Minibinder design against tetratricopeptide repeat protein 36

A target tyrosine, ringed by side chains from two helices of the binder, is the landmark of this site on tetratricopeptide repeat protein 36 from Gamasina. All structures and binding effects described here are computed, and none is measured.

Target sequence: MSCPNDQAVLEALFNPLLAEVPVEIHEEDSAEDAWTPFDEEARAVAVAEAGLYNEAHQLLSDLLNRSTSDNERAALLNDRAQVSRLLGNLTDATEDLDAVLALGVNRRAQRQALTQKALIERVSGRRETAKAFLERAATMGSRFARAQIEAEPTNPYARLCNAMVKKMFEELKAGFSS

Starting minibinder, 70 residues: MSEKEIEELAEIFRKLAEKYVPGEFSDEEIDEAVEHFKENILEQPFLYAQIYKEVKKNPDLLLIYLAKMN

Structure prediction before any mutation:
Amino acid sequence: MSCPNDQAVLEALFNPLLAEVPVEIHEEDSAEDAWTPFDEEARAVAVAEAGLYNEAHQLLSDLLNRSTSDNERAALLNDRAQVSRLLGNLTDATEDLDAVLALGVNRRAQRQALTQKALIERVSGRRETAKAFLERAATMGSRFARAQIEAEPTNPYARLCNAMVKKMFEELKAGFSS
Amino acid sequence: MSEKEIEELAEIFRKLAEKYVPGEFSDEEIDEAVEHFKENILEQPFLYAQIYKEVKKNPDLLLIYLAKMN
Repeated sequence: MSCPNDQAVLEALFNPLLAEVPVEIHEEDSAEDAWTPFDEEARAVAVAEAGLYNEAHQLLSDLLNRSTSDNERAALLNDRAQVSRLLGNLTDATEDLDAVLALGVNRRAQRQALTQKALIERVSGRRETAKAFLERAATMGSRFARAQIEAEPTNPYARLCNAMVKKMFEELKAGFSS
Repeated sequence: MSEKEIEELAEIFRKLAEKYVPGEFSDEEIDEAVEHFKENILEQPFLYAQIYKEVKKNPDLLLIYLAKMN
């Protein structure tokens, strides 16, 4: 009963173990750069979260045409890049992410852009370039990027995820062996 | 994603830890992992919005998605 859809779990392909690696460069302290979407951004985000990617793309483009704040532009460009990635338009996403990095504002926007560029490069088969972007994002505090680069024995998130996935897989195997 | 939806996913993540690895991690380790998970949602909110609906219906799917995320 606590495992309502074992068939869906069995059909998933996943790595039996996630790699854990330490981040050795430097880490941001536990404080983070928070970003709260402004009203018009929040509306475009809601449209994107509803899966209406072409509409969200248009809303974000309109906002970018009117925006004069570099912090707002960096957030909007990251949002539009994610929508473009979901539409499969990786070149458009890369251009927006390069624009975020060129703005050179706030660490959150930069690490978010680096993480997205890494995912684009990985899908495109350029694993070394993807790794380089993840390493830069990790030095800027991206916990997601750190987990993707190296197994880290003291990283509770990666250790916990690996342990849960392993136990779920083991329970599925035990059910078949009976 | 709203703060409420993020907290709901975080609670599902915490309950999965209790389900699959009870007692294997300290409360402090669990709390840190939950905050890290929320950070990942904030960095890719559109992706997690797609996952949210399915994970509410079948929480174990969160682990599949976490294992598959690049």

That tyrosine is Tyr157, and its helix continues through the nonpolar Leu160, Met164 and Met168. Binder helix 3 meets another patch, around target Glu49 and Gln82. Each step makes replacements in the current lead, the best binder so far, and is judged against it.

1. Problem: What does leucine in place of Met1 do? Solution: It is predicted to be harmful, and the starting design stays. The backbone of Met1, in the binder's opening loop, hydrogen-bonds to target Glu49, whereas leucine finds no lasting partner. Both residues have the same backbone groups, so the side chain's influence may be indirect.

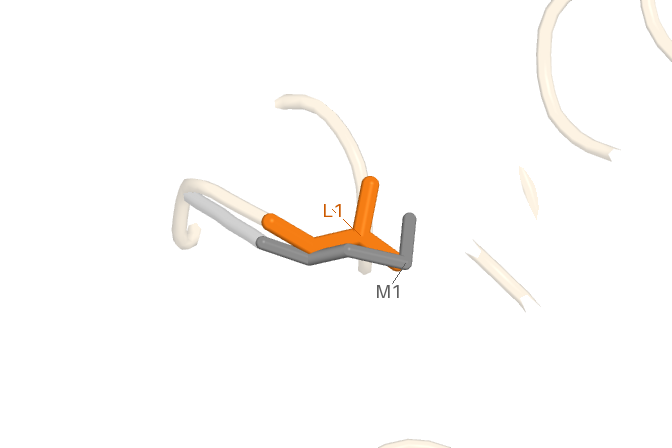
Leucine in place of Met1, old binder overlaid on the new pose, with the old side chain gray, the new one orange and no target residue (blue in other close-ups) near enough to draw. Each close-up shows one of several predicted models, with close polar atoms joined by dashes; the discussion ignores those that don't recur across predictions.

2. Problem: How does glutamine in place of His36, in helix 2, fare? Solution: Predicted affinity increases, and this becomes the current lead. Glutamine keeps histidine's contact with target Tyr157 and adds target Ala147. Elsewhere, binder Glu43 gains a hydrogen bond to target Thr115, and binder Lys53 to the backbone of target Ala50. A flexible polar side chain may let the helices settle more comfortably.

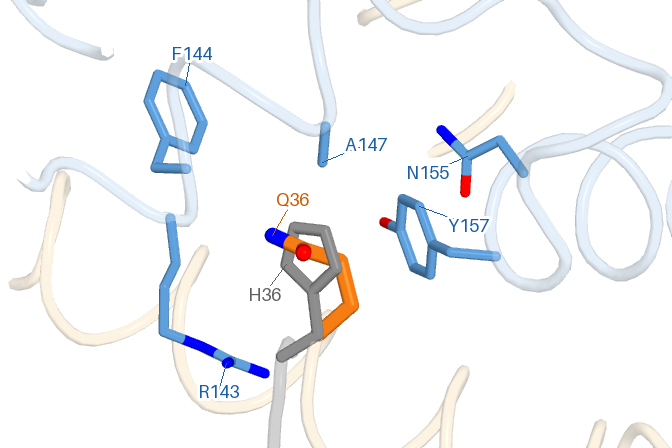
Glutamine in place of His36, with target Arg143, Phe144, Ala147, Asn155 and Tyr157.

3. Problem: What follows from leucine in place of Gln36? Solution: The modelled interaction gets weaker, so glutamine stays. Leucine reaches target Arg143 and Phe144 as well as Ala147 and Tyr157, and binder Gln50 gains a hydrogen bond to target Tyr53. However, the hydrogen bonds from step 2 disappear, and binder Leu47 leaves target Leu86. Extra nonpolar contact here seems to cost fit elsewhere.

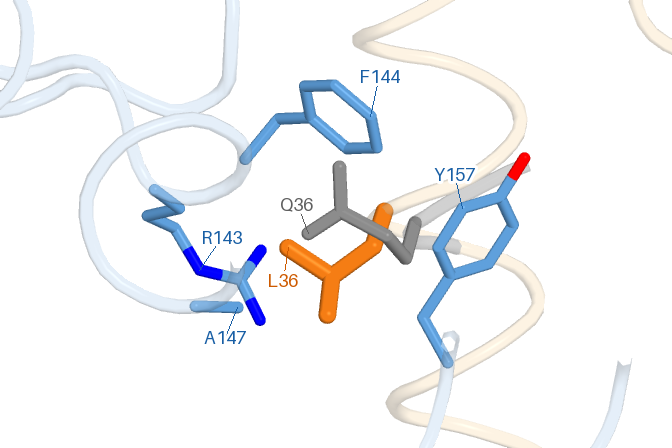
Leucine in place of Gln36, with target Arg143, Phe144, Ala147 and Tyr157.

4. Problem: What about asparagine in place of Met1 with arginine in place of Gln50? Solution: The pair is expected to reduce affinity greatly and is dropped. Both positions lose hydrogen bonds to target Glu49: asparagine only brushes it, while arginine, in helix 3, grazes target Tyr53. Links to target Thr115, Arg85 and Leu86 also go. This step cannot separate the two effects.

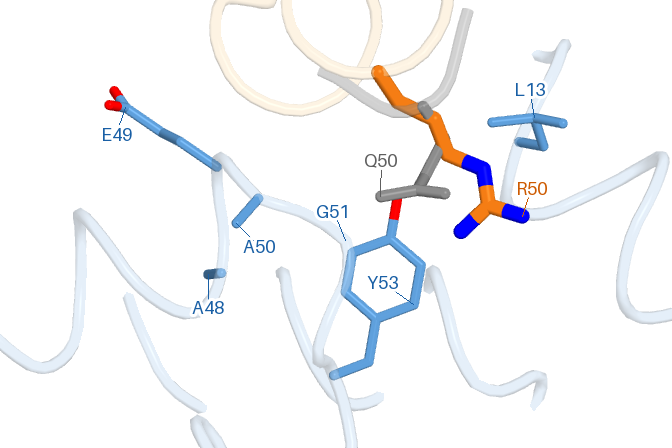
Arginine in place of Gln50, with target Ala48, Glu49, Ala50, Gly51 and Tyr53.

5. Problem: How does helix 2 respond to leucine in place of Ala33? Solution: The variant is predicted to bind far worse, and alanine stays. Alanine rests against target Tyr157 and Leu160. Leucine adds target Pro156, but binder Ala17 loses target Leu160, binder Phe25 loses target Ala163, and the salt bridge from binder Glu29 to target Arg159 breaks. The larger side chain probably wedges the surfaces apart.

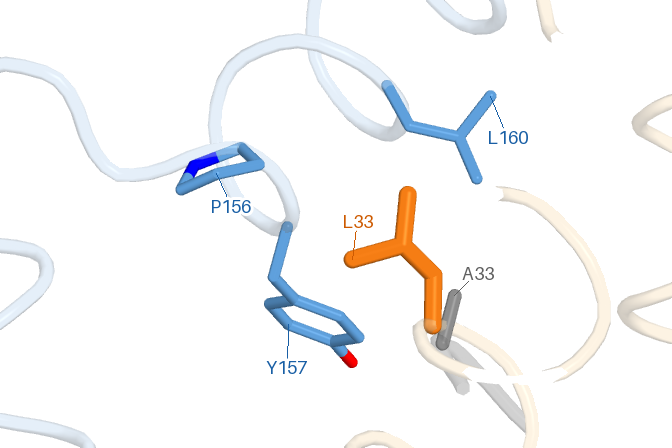
Leucine in place of Ala33, with target Pro156, Tyr157 and Leu160.

6. Problem: What comes of glutamine in place of both Tyr20 and Pro45, aspartate in place of Gln50 and tyrosine in place of Leu63? Solution: Predicted affinity decreases sharply, and none is kept. The variant cannot be placed reliably, so its contacts are unknown. In the current lead, Tyr20 and Leu63 cover target Met164 and Met168, while Pro45 skims target Glu49 and Gln50 hydrogen-bonds to that residue's backbone. Disturbed packing around the methionines is one possible cause.

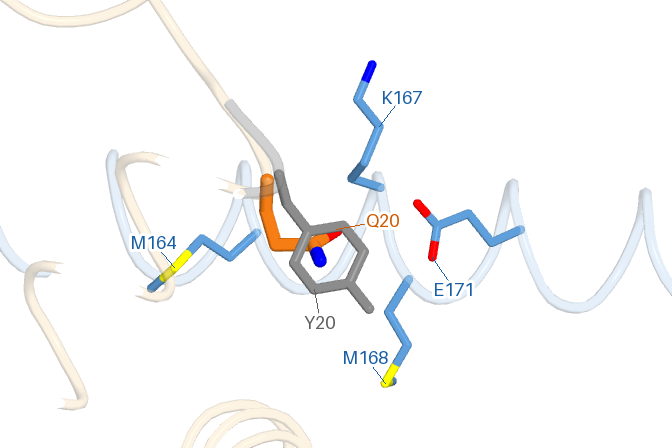
Glutamine in place of Tyr20, with target Met164, Lys167, Met168 and Glu171.

7. Problem: What is the effect of histidine in place of Glu39, in helix 2? Solution: It is expected to reduce affinity and is set aside. Glutamate forms a salt bridge with target Arg143. Histidine still touches and hydrogen-bonds to that arginine but is mostly neutral, which suggests that charge matters. Elsewhere, binder Gln50 gains a hydrogen bond to target Tyr53, and binder Lys53 loses its bond to target Ala50.

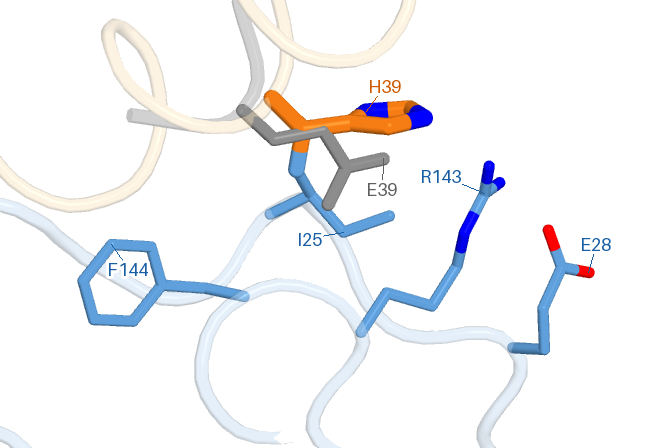
Histidine in place of Glu39, with target Ile25, Glu28, Arg143 and Phe144.

8. Problem: What happens with aspartate in place of Glu39, arginine in place of Leu42, alanine in place of Glu43 and methionine in place of Leu61? Solution: The modelled interaction gets stronger, and all four enter the current lead. The binder shifts, and Asp39 lies against target Phe144 without the salt bridge to target Arg143. Binder Ala43 still meets that phenylalanine but cannot make glutamate's hydrogen bond to target Thr115. Binder positions 42 and 61 have no stable partner before or after, and links to target Ala50 and Phe169 vanish. These contacts do not explain the gain, and no single replacement can be credited.

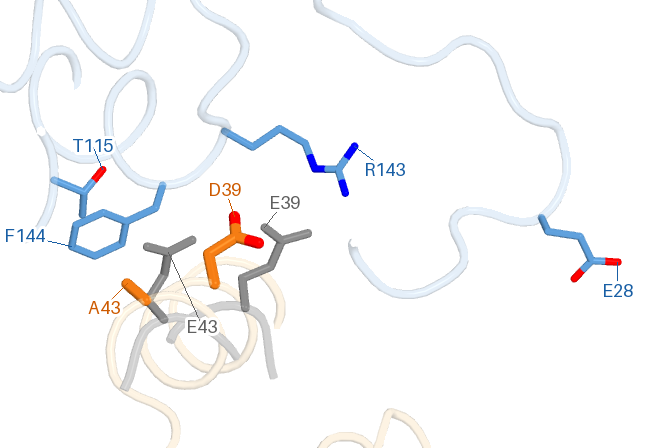
Aspartate in place of Glu39 and alanine in place of Glu43, with target Glu28, Thr115, Arg143 and Phe144.

9. Problem: How do lysine in place of Gln50 and alanine in place of Val55, both in helix 3, perform? Solution: Together they are predicted to be helpful and are carried forward. Lysine, like glutamine, only skims target Glu49 and Tyr53, and binder position 55 remains unengaged. Binder Lys53 gains a hydrogen bond to the backbone of target Glu49. That bond may contribute, although neither replacement is tested alone.

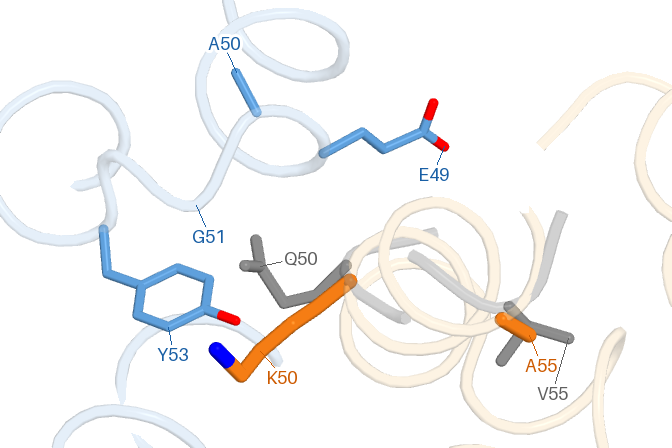
Lysine in place of Gln50 and alanine in place of Val55, with target Glu49, Ala50, Gly51 and Tyr53.

10. Problem: What does phenylalanine in place of Leu63 do in helix 4? Solution: The design is predicted to bind worse, so leucine remains. Either side chain lies against target Met164 and Met168, but with phenylalanine, binder Asp60 loses contact with the latter. The rigid ring may be too bulky for this space.

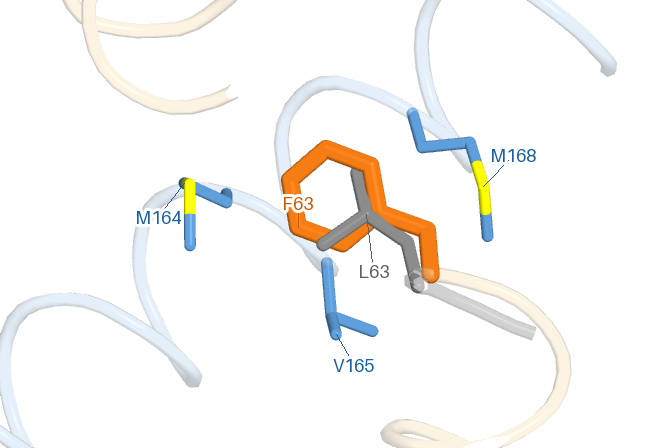
Phenylalanine in place of Leu63, with target Met164, Val165 and Met168.

11. Problem: What results from valine in place of Phe25, arginine in place of Ala43, histidine in place of Phe46 and serine in place of Leu66? Solution: The set is predicted to be very harmful and is discarded. No dependable arrangement of the complex emerges. Beforehand, the binder's loop residue Phe25 covers target Arg159, Leu160 and Ala163, and binder Phe46 nestles among target Val45, Ala48, Glu49, Asp79, Gln82 and Val83. Binder Ala43 meets target Phe144, and binder Leu66 brushes target Tyr157 and Cys161. Losing either phenylalanine's nonpolar surface could matter, but the causes are entangled.

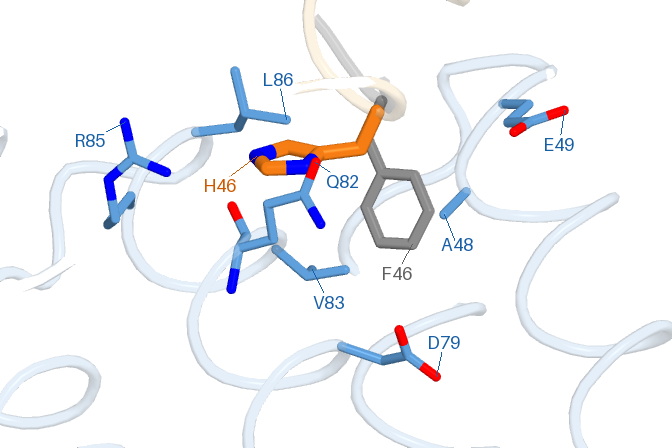
Histidine in place of Phe46, overlaid on the earlier pose, with target Ala48, Glu49, Asp79, Gln82 and Val83.

12. Problem: What about valine in place of Ala17, tryptophan in place of Phe37, glutamine in place of Phe46 and isoleucine in place of Leu63? Solution: The modelled interaction gets much weaker, and the current lead stands. The variant's position on the target is uncertain. Binder Ala17 and Phe37 originally touch target Leu160 and Tyr157 respectively, where added bulk may crowd. Removing the ring beside target Val83 or reshaping the side chain over the target methionines could also be responsible.

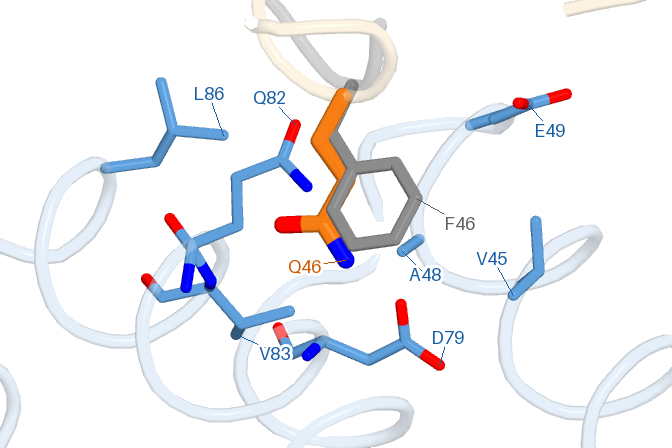
Glutamine in place of Phe46, overlaid on the earlier pose, with target Val45, Ala48, Glu49, Asp79, Gln82 and Val83.

13. Problem: How does glutamate in place of Lys57 fare? Solution: It is predicted to be harmless but brings no clear gain, so lysine stays. Neither residue engages the target consistently from this helix 3 position, which probably explains why reversing the charge is tolerated.

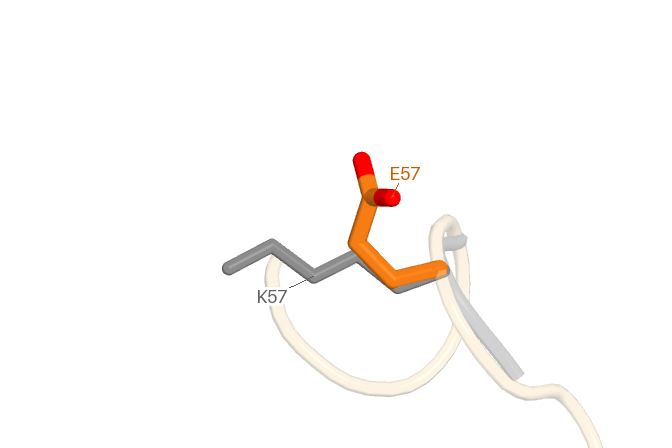
Glutamate in place of Lys57, with no target residue near enough to draw.

14. Problem: What follows from valine in place of Ile30, in helix 2? Solution: Predicted affinity is about unchanged, and isoleucine is retained. Isoleucine sits against target Leu160, which valine, one carbon smaller, scarcely reaches. Other binder residues around that leucine may cover it well enough.

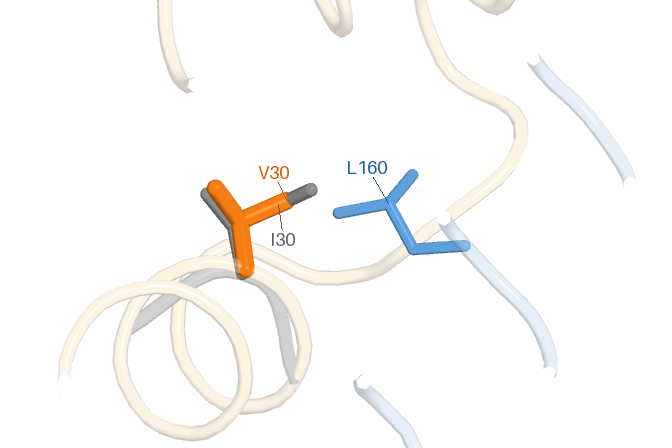
Valine in place of Ile30, with target Leu160.

15. Problem: What does asparagine in place of Met1 do alone? Solution: Predicted affinity decreases steeply, and methionine stays. The backbone hydrogen bond to target Glu49 fades to a faint touch, and the binder shifts. Its Gln44 leaves target Arg85 and Leu119 for target Val23, and contacts appear with target His26 and Asn5. Together with step 1, this suggests that methionine helps hold the binder's orientation, though the contacts do not show how.

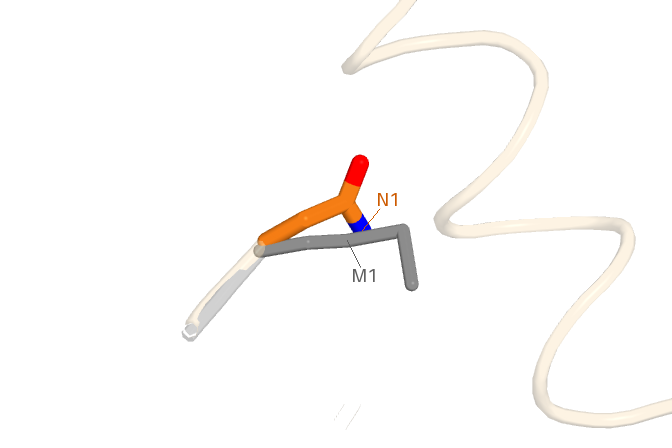
Asparagine in place of Met1, old binder overlaid on the new pose, with no target residue near enough to draw.

16. Problem: How does helix 1 respond to serine in place of Phe13 and aspartate in place of Tyr20? Solution: The variant is predicted to bind much worse and is not kept. Phenylalanine spans target Tyr157, Leu160, Cys161 and Met164, none of which serine holds. Tyrosine lies along target Met164, Lys167, Met168 and Glu171, whereas aspartate merely grazes the first two. Binder Asp60 also loses target Met168, although binder Ala33 gains target Pro156. Small polar residues probably leave this largely nonpolar stripe uncovered, with each one's share unknown.

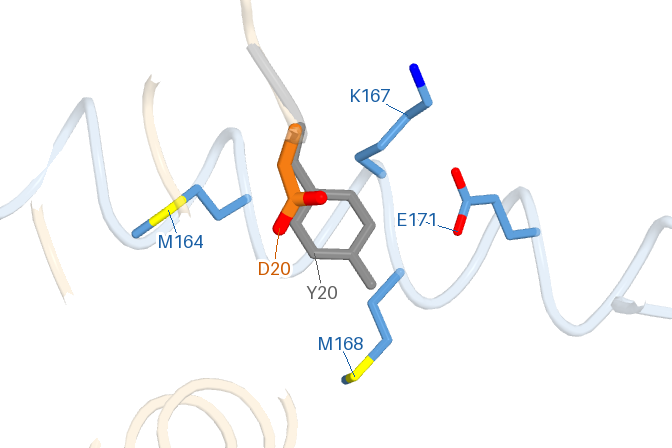
Aspartate in place of Tyr20, with target Met164, Lys167, Met168 and Glu171.

17. Problem: What is the effect of asparagine in place of Asp39? Solution: It is expected to reduce affinity, so aspartate remains. In the current lead, unlike the step 8 model, Asp39 forms a salt bridge with target Arg143. Asparagine, similar in size but neutral, makes only glancing contact with target Arg143 and Phe144. As with histidine, lost negative charge is the likely reason.

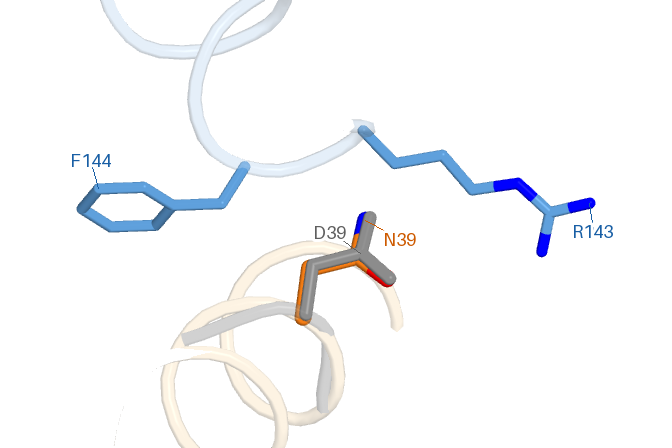
Asparagine in place of Asp39, with target Arg143 and Phe144.

The best design overall comes from step 9 and is predicted to bind far better than the start. It carries Gln36, Asp39, Arg42, Ala43, Lys50, Ala55 and Met61, and its interface is modelled with confidence.

Final sequence: MSEKEIEELAEIFRKLAEKYVPGEFSDEEIDEAVEQFKDNIRAQPFLYAKIYKEAKKNPDMLLIYLAKMN

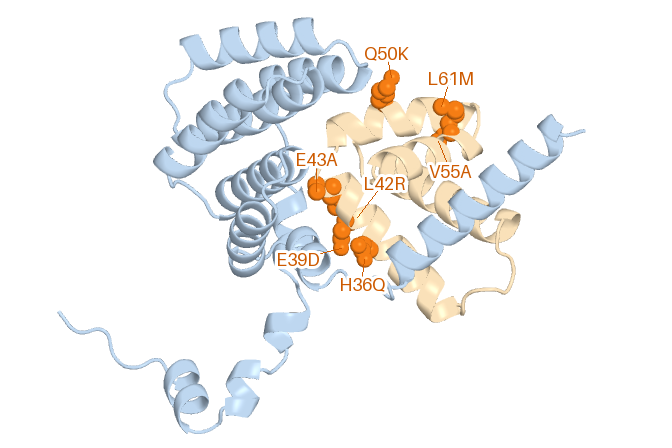
The whole final complex, target pale blue and binder pale orange, with side chains that differ from the start as orange spheres.

The predictions favor a binder that covers the target helix from Tyr157 to Met168 with aromatic residues at positions 13, 20, 25 and 37, a small alanine at 33 and leucine at 63. At the other patch, they favor keeping binder Phe46 beside target Gln82 and Val83, and binder Met1 by target Glu49. Support for the aromatic residues comes only from contacts and combined replacements. Single replacements favor glutamine at binder position 36 and an acidic residue at 39, facing target Arg143. Binder positions 30 and 57 tolerate the changes tried. The predicted pitfalls are extra bulk at 33 or 63, leucine at 36, a neutral residue at 39, replacing Met1, and trading the interface's aromatic rings for smaller or more polar side chains.